A single arginine stands out among the largely nonpolar residues of this site on a DUF4468 domain-containing protein from Gammaproteobacteria. The binder is an 81-residue, two-helix minibinder.

Target: MKKVLMAGFLGFGLVGCVSMPTPTDKPMTDIVEVVDVGGKTKDQLFEQSKVWIARSFKSANNVIQYQDKASGRIIGKGNIPFPCSGFIDCGAFGKDKVNFTIQIDTKDNKARVFISDITATSLTYVQGGINNIGQERPILILEHQQRIDAKLKEVVQQYKTDVVKQQVDNNW

Starting design: QSEKKKQRQQELAEQILQQMMRVLKAPQAMMQYMIAELIMMGKDDKNGKMAKIMMKMLKAFLKWYIKMLKQFRKLLKKKKQ

The two are predicted to dock like this:
Amino acid sequence: MKKVLMAGFLGFGLVGCVSMPTPTDKPMTDIVEVVDVGGKTKDQLFEQSKVWIARSFKSANNVIQYQDKASGRIIGKGNIPFPCSGFIDCGAFGKDKVNFTIQIDTKDNKARVFISDITATSLTYVQGGINNIGQERPILILEHQQRIDAKLKEVVQQYKTDVVKQQVDNNW
Amino acid sequence: QSEKKKQRQQELAEQILQQMMRVLKAPQAMMQYMIAELIMMGKDDKNGKMAKIMMKMLKAFLKWYIKMLKQFRKLLKKKKQ
């Protein structure tokens, strides 16, 4: 019991050293990256990107929103866990999700990945009926924007890694 | 035109307020815990040294919390103008 109280005091002392979060009225910048995926045709990349989106993001709704084989364009909905940091921030935001639109344009040997419409939802804030899962909100704390930007860039690198390793098995 | 911009700025300020208030919730819970511990120490007067340490920590926390509230009030004042 007394050791638990002293641990609590240690945590409180660290709160006193934490920087104040910085509010911002500026929206997150969209992420645009071109990835080189040599040795793959446009059509191979199109099919692999479609599989990647479908496997990478869980949703009660259809993840792929638009696909056009002729243009090589796929638009889907993605999400990641909210990348909180520290006791206070994770207590406040640790159960949130980050949502975004992901568009992949494929060509021979390369793909262009767009991430846009970046929002968060709170799973601990639900009002109303059965279909009210927390409302989407913009990210208005600068430190959150920075962490989310870094995490989403990691998602783009994961796409590159997964697509390079992924084989579309037509011979089963 | 001007009314729509004013309404959007007001909505943004409210969203900023909501997100900042979520940040303030954890410090409030810690402060309530520390106040309860000080009350318990006051009922048991053998812990004069611990009560002084706890009071110092509570004062430091209150200074930090007031600074946060001042920055928050400054944000709200800026949106009014």
């Amino acid at each position: 019991m007394k050791k638990v109280l002293m641990a609590g005091f240690l945590g409180f002392g660290l709160v006193g050293c934490v920087s104040m979060p910085t509010p911002t009225d500026k929206p997150m910048t969209d992420i645009v990256e071109v990835v080189d995926v040599g040795g793959k045709t446009k059509d191979q990349l199109f099919e692999q990107s479609k599989v990647w989106i479908a496997r990478s993001f869980k949703s009660a709704n259809n993840v792929i929103q638009y696909q056009d084989k002729a243009s090589g364009r796929i638009i889907g909905k993605g999400n990641i866990p909210f990348p909180c940091s520290g006791f206070i921030d994770c207590g406040a935001f640790g159960k949130d999700k980050v949502n975004f639109t992901i568009q992949i344009d494929t060509k021979d040997n390369k793909a262009r990945v767009f991430i846009s419409d970046i929002t968060a939802t709170s799973l601990t804030y639900v009002q109303g009926g059965i279909n009210n899962i927390g409302q989407e909100r913009p990210i208005l704390i600068l430190e959150h924007q920075q962490r989310i930007d870094a995490k989403l860039k990691e998602v783009v690198q994961q796409y590159k890694t997964d697509v390079v390793k992924q084989q579309v098995d037509n011979n089963w | 035109q001007s009314e729509k911009k004013k309404q959007r700025q007001q909505e943004l300020a409210e969203q900023i307020l909501q997100q900042m208030m979520r940040v303030l919730k954890a410090p409030q819970a810690m402060m309530q815990y520390m106040i309860a511990e000080l009350i318990m120490m006051g009922k048991d007067d053998k812990n004069g040294k611990m009560a002084k340490i706890m009071m110092k920590m509570l004062k430091a926390f209150l200074k930090w919390y007031i600074k946060m509230l001042k920055q928050f009030r400054k944000l709200l004042k800026k949106k009014k103008q």

All structures and outcomes here are computed, so they are plausible but unmeasured. Each candidate is made from the working design, the best so far, and compared with it. The starting design has no reliably modelled position on the target.

Q: Is the binder predicted to bind better with V23K+M50V?

A: No, worse. The mutations put a charge on helix 1 and shorten a nonpolar side chain on helix 2. Neither design docks convincingly, so contacts offer no explanation.

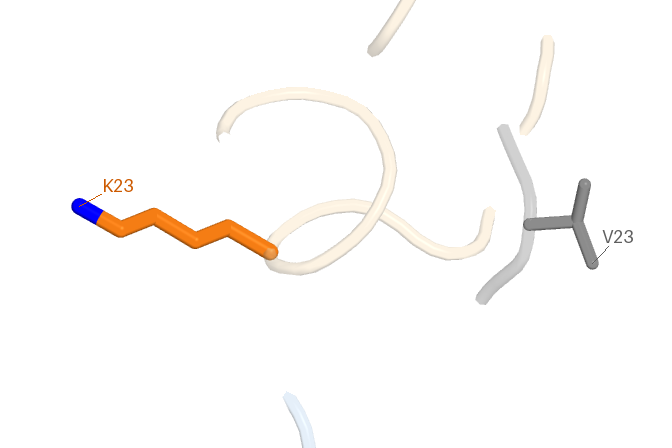
V23K, with the old binder laid onto the new pose and the old side chain gray, the new one orange and no target residue (blue in these close-ups) near enough to draw. Throughout, dashed lines are the polar contacts of just the one model drawn; some don't hold up in repeat predictions, and the text doesn't count them.

Q: Is M20D+Y33N tolerated without loss of predicted affinity?

A: No, affinity is lost. Two bulky helix 1 residues become small and polar, which may remove useful packing surface, but the pose remains uncertain.

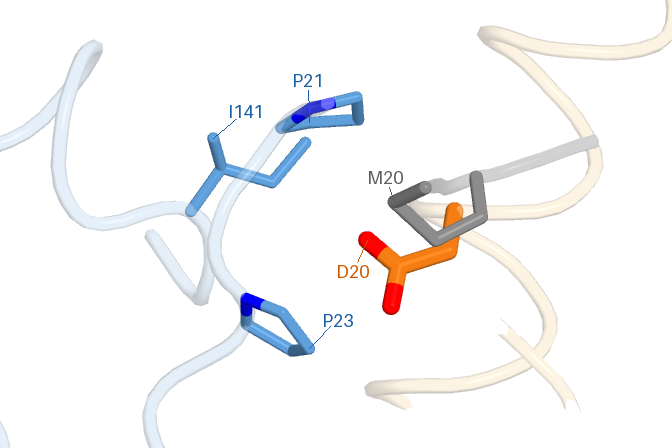
M20D with target P21, P23 and I141.

Q: What is the expected affinity change for Q19Y+W64E+K67F+K79R?

A: A decrease. Helix 2 trades its tryptophan for an acid while aromatic rings appear elsewhere. Without a dependable pose, no single mutation can be blamed.

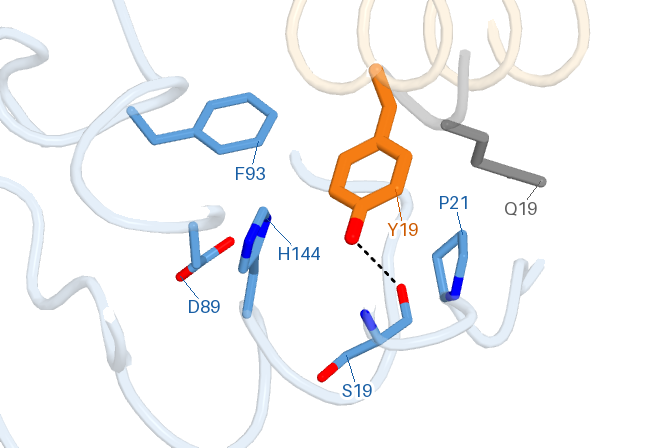
Q19Y, old binder laid onto the new pose, with target S19, P21, D89, F93 and H144.

Q: In the model, does L12V+Q15Y tighten or loosen the complex?

A: It loosens it. Both new helix 1 residues favor a helix less than the old ones, but there are no trustworthy contacts to compare.

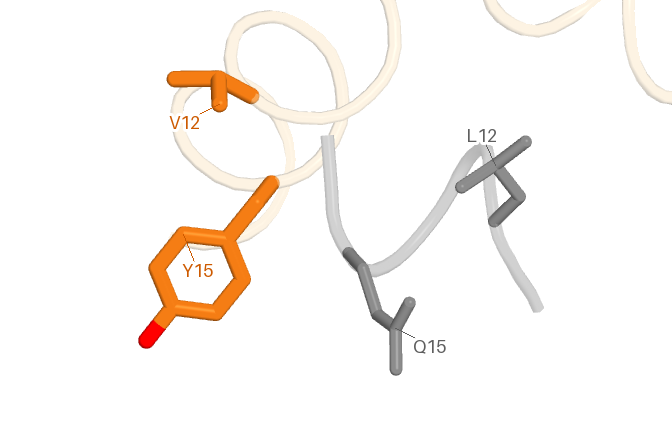
Q15Y and L12V, old binder laid onto the new pose, with no target residue in range.

Q: What's the predicted effect of M40Y+I53V on binding?

A: Positive. The binder now settles on the target, although neither Y40 on helix 1 nor V53 on helix 2 touches it consistently. The benefit may be indirect. This candidate becomes the working design.

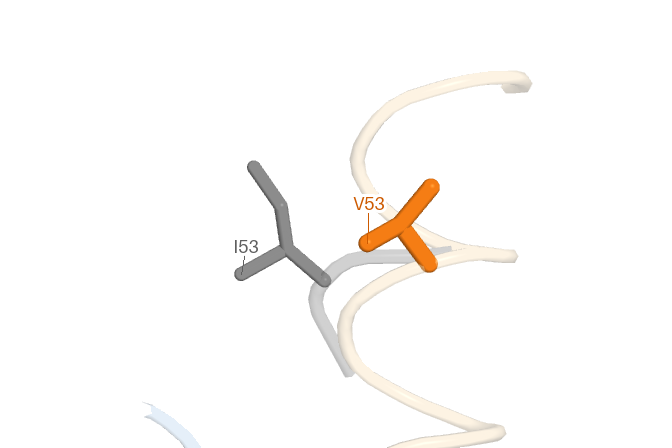
I53V, old binder laid onto the new pose, with no target residue nearby.

Q: Should Q15V+M57D make the binder bind better?

A: No, it is predicted to be far worse, and the defined pose disappears. Binder Q15 rests against target P138, and binder M57 against target K3, M6 and A7. Aspartate is probably too short and too polar to replace methionine there, though Q15V may contribute.

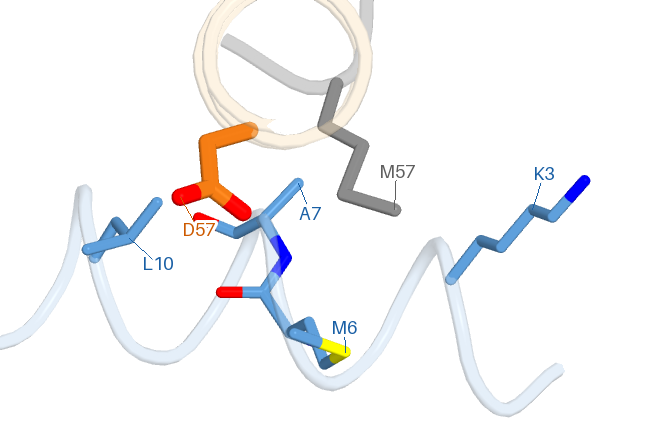
M57D, laid onto the earlier design's pose, with target K3, M6, A7 and L10.

Q: Does the model tolerate M57D+A60K without loss of affinity?

A: No, predicted affinity falls, and docking again becomes uncertain. Binder A60 has no regular target contact to lose, so suspicion falls on removing M57 from the target's first helix.

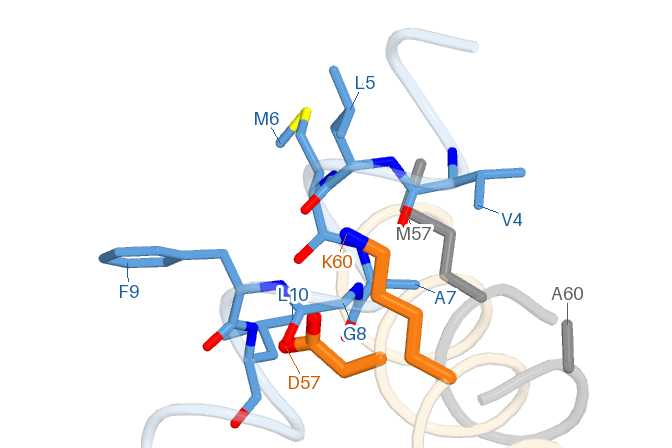
M57D and A60K, laid onto the earlier design's pose, with target V4 through L10.

Q: What affinity change is expected for L12I+K25I+L58V+F61L?

A: An increase, with a shift in pose. On helix 1, I25 packs against target Q127, which lysine only grazed, while I12 keeps target D25 but gives up L140. On helix 2, the smaller V58 and L61 lose touch with target A7 and G11.

Binder M20, A26 and W64 gain target I141, A92 and M20, respectively, while binder Q19 leaves L140 and I141, and M30 leaves I88. The overall fit may matter more than any one contact. All four mutations are carried forward.

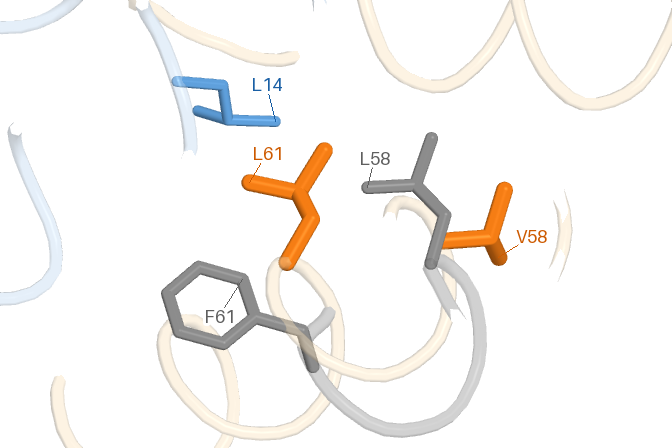
F61L and L58V, old binder laid onto the new pose, with target L14.

Q: Does V23T+A26K+M54L+Q71N tighten or loosen the modelled complex?

A: It loosens it, despite added contacts such as binder L54 on target M6. Binder T23 still meets target P21 and F93, but brings a hydroxyl to a nonpolar patch. K26 exchanges target A92 for F87 and G91, placing a charge beside I88. The shorter N71 touches target P23 but loses glutamine's hydrogen bond to the P21 backbone. Any of these could be costly.

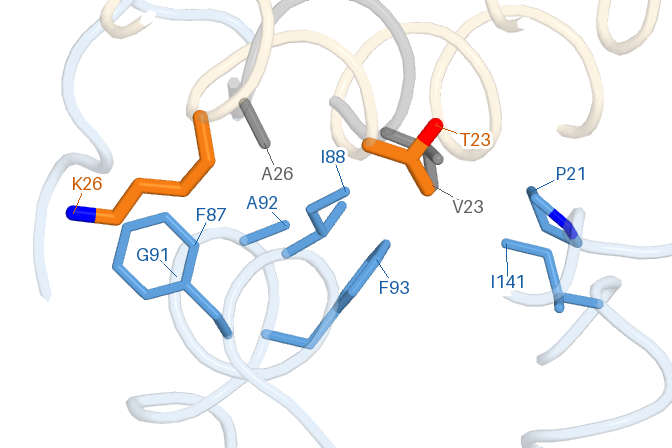
V23T and A26K with target P21, F87, I88, G91, A92, F93 and I141.

Q: How is L61V+M68P predicted to affect binding?

A: Negatively, and severely: no reliable pose survives. Binder M68 covers target M20 and P21, whereas L61 makes no lasting contact. Proline removes that long side chain and probably disrupts helix 2, since it cannot donate a backbone hydrogen bond.

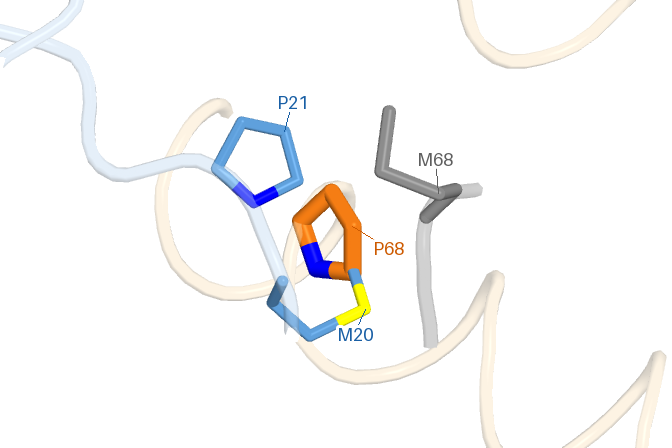
M68P, laid onto the earlier design's pose, with target M20 and P21.

Q: Is binding predicted to improve with Q15E+I25K+M34F+L75V?

A: No, it becomes far worse, and the model cannot place the binder. Binder Q15, I25 and L75 lie against target P138, Q127 and P23, respectively, while M34 has no stable contact. Two new charges and a shortened side chain plausibly weaken three spots together.

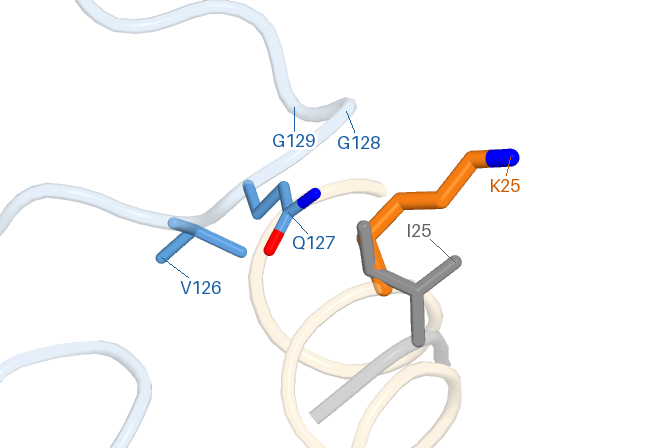
I25K with target V126, Q127, G128 and G129.

Q: Is V23I+P27M tolerated without loss of computed affinity?

A: Yes, and it even improves greatly. Binder residue 23 still contacts target P21 and F93, now with an extra carbon, and residue 27 still contacts target I88. Binder M30 regains I88 and W64 adds target S19, while binder M20 leaves I141. Fuller nonpolar packing and relief of a proline within helix 1 are both plausible causes. The pair joins the working design.

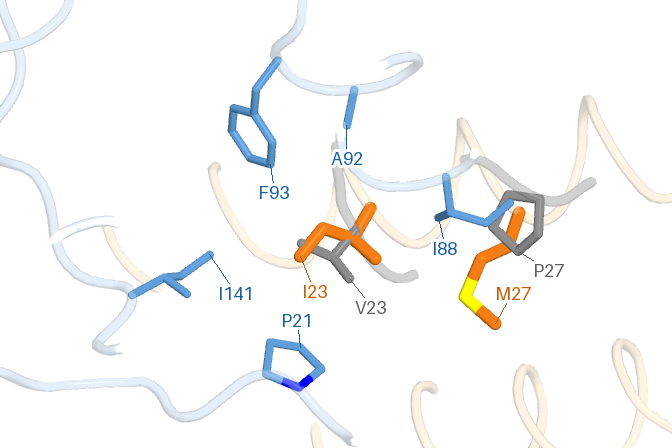
V23I and P27M with target P21, I88, A92, F93 and I141.

Q: What is the expected affinity change for Q19D+M68H?

A: A decrease. Binder Q19 lies against target R137 and hydrogen-bonds to the backbone of P138 and L140. Aspartate gains a salt bridge with R137 and touches F93, but loses both backbone bonds, apparently a poor trade. H68 retains target M20 and P21, though its polar ring may suit them less than methionine.

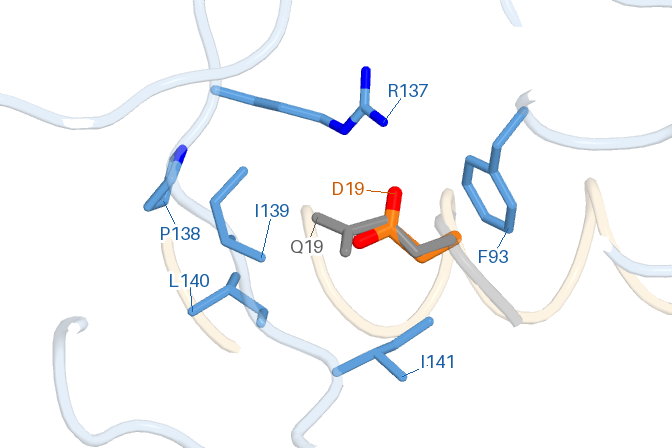
Q19D with target F93 and R137 through I141.

Q: In the model, does Q19R+M50L+M54Q+M57L tighten or loosen the complex?

A: It loosens it greatly. Binder R19 touches more of the target and keeps the hydrogen bond to P138, but loses the one to L140 and brings its positive charge near R137. The three helix 2 replacements also lose the methionines' hold on target M6, A7, L10 and L14. Repulsion and lost packing may both count.

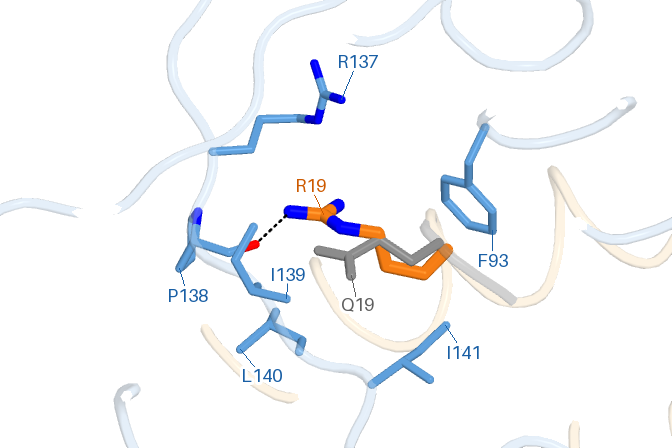
Q19R with target F93 and R137 through I141.

Q: What's the predicted effect of M57D+M68H on binding?

A: Negative, by a wide margin. Binder residue 57 lets go of target L10 and L14, and residue 68 of target M20 and P21. Binder W64 and K67 also lose contacts, which small gains at Q19 and M54 do not offset. Polar replacements seem to loosen helix 2 along its length.

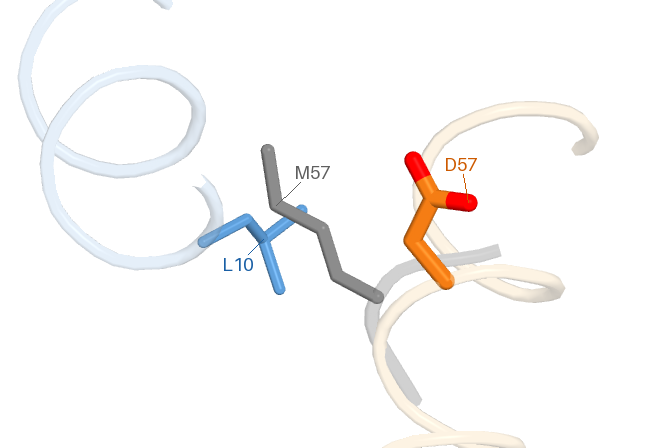
M57D, old binder laid onto the new pose, with target L10.

Q: Does the model predict better binding with L61V+M68R?

A: No, far worse. Binder R68 only brushes target M20 and loses P21, suggesting that length cannot substitute for nonpolar character. V61 stays clear of the target, as leucine does, but could disturb the helix. Binder M57 loses target L10, M54 moves from M6 to L10, and W64 loses S19.

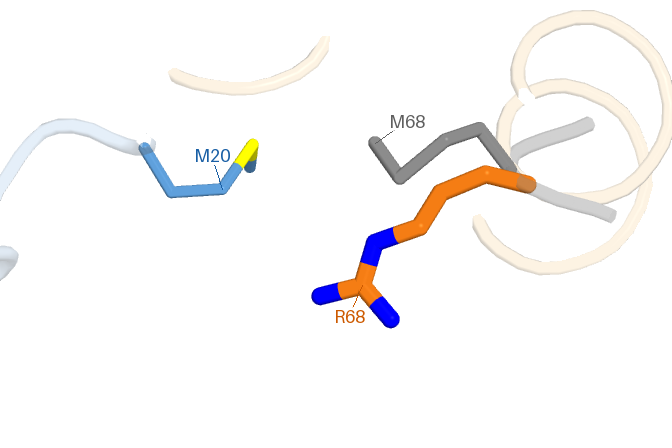
M68R, old binder laid onto the new pose, with target M20.

Q: Is L61I+K67D tolerated without loss of predicted affinity?

A: No, affinity drops. Binder I61 just reaches target L14, and D67 still meets target M20, but binder W64 loses S19. These small differences explain little, though aspartate offers less nonpolar surface than lysine and both replacements favor a helix less.

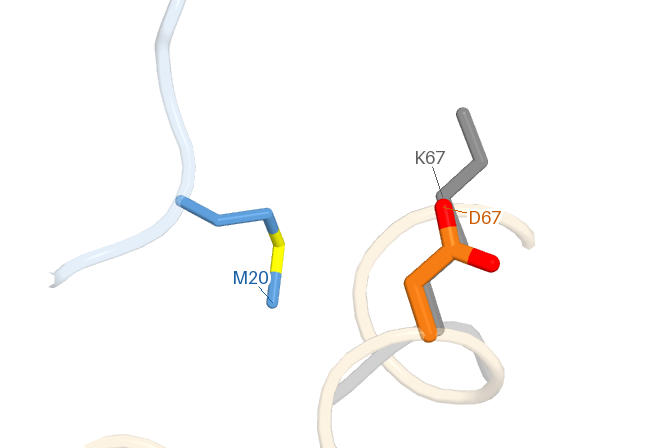
K67D with target M20.

The best design overall carries L12I+V23I+K25I+P27M+M40Y+I53V+L58V+F61L. It has a confidently modelled interface and is predicted to bind far better than the start.

Final design: QSEKKKQRQQEIAEQILQQMMRILIAMQAMMQYMIAELIYMGKDDKNGKMAKVMMKMVKALLKWYIKMLKQFRKLLKKKKQ

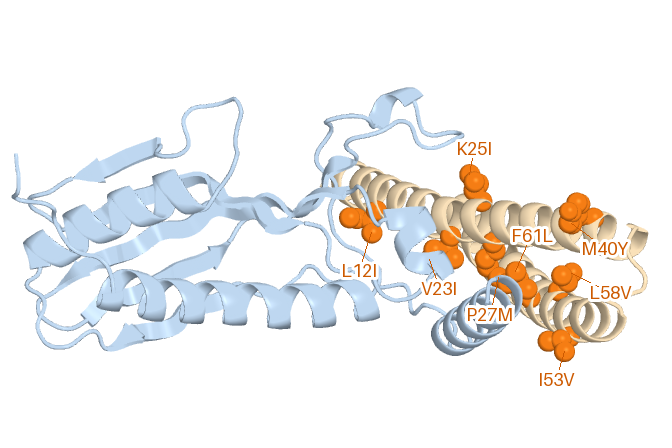
The final complex, with the target pale blue, the binder pale orange and side chains that differ from the start as orange spheres.

The predictions favor broad nonpolar packing with a few well-placed hydrogen bonds, although every candidate combines mutations and none isolates a position. On binder helix 1, they favor isoleucine at 23 against target P21 and F93, with alanine at 26 and methionines at 27 and 30 around target I88. Neutral glutamine at 19 suits the target backbone beside R137. Binder R22, never varied, forms a salt bridge with target D96 and hydrogen bonds to S122 and the A92 backbone.

On binder helix 2, the model favors methionines at 50, 54 and 57 along the target's first helix, and at 68 over target M20 and P21. Binder W64 spans target C17 through M20 and I88, Q71 hydrogen-bonds to the P21 backbone, and L75 covers P23. The predictions argue against proline within the contacting helices, either charge at 19, aspartate at 57, and polar or charged replacements at 23 and 68.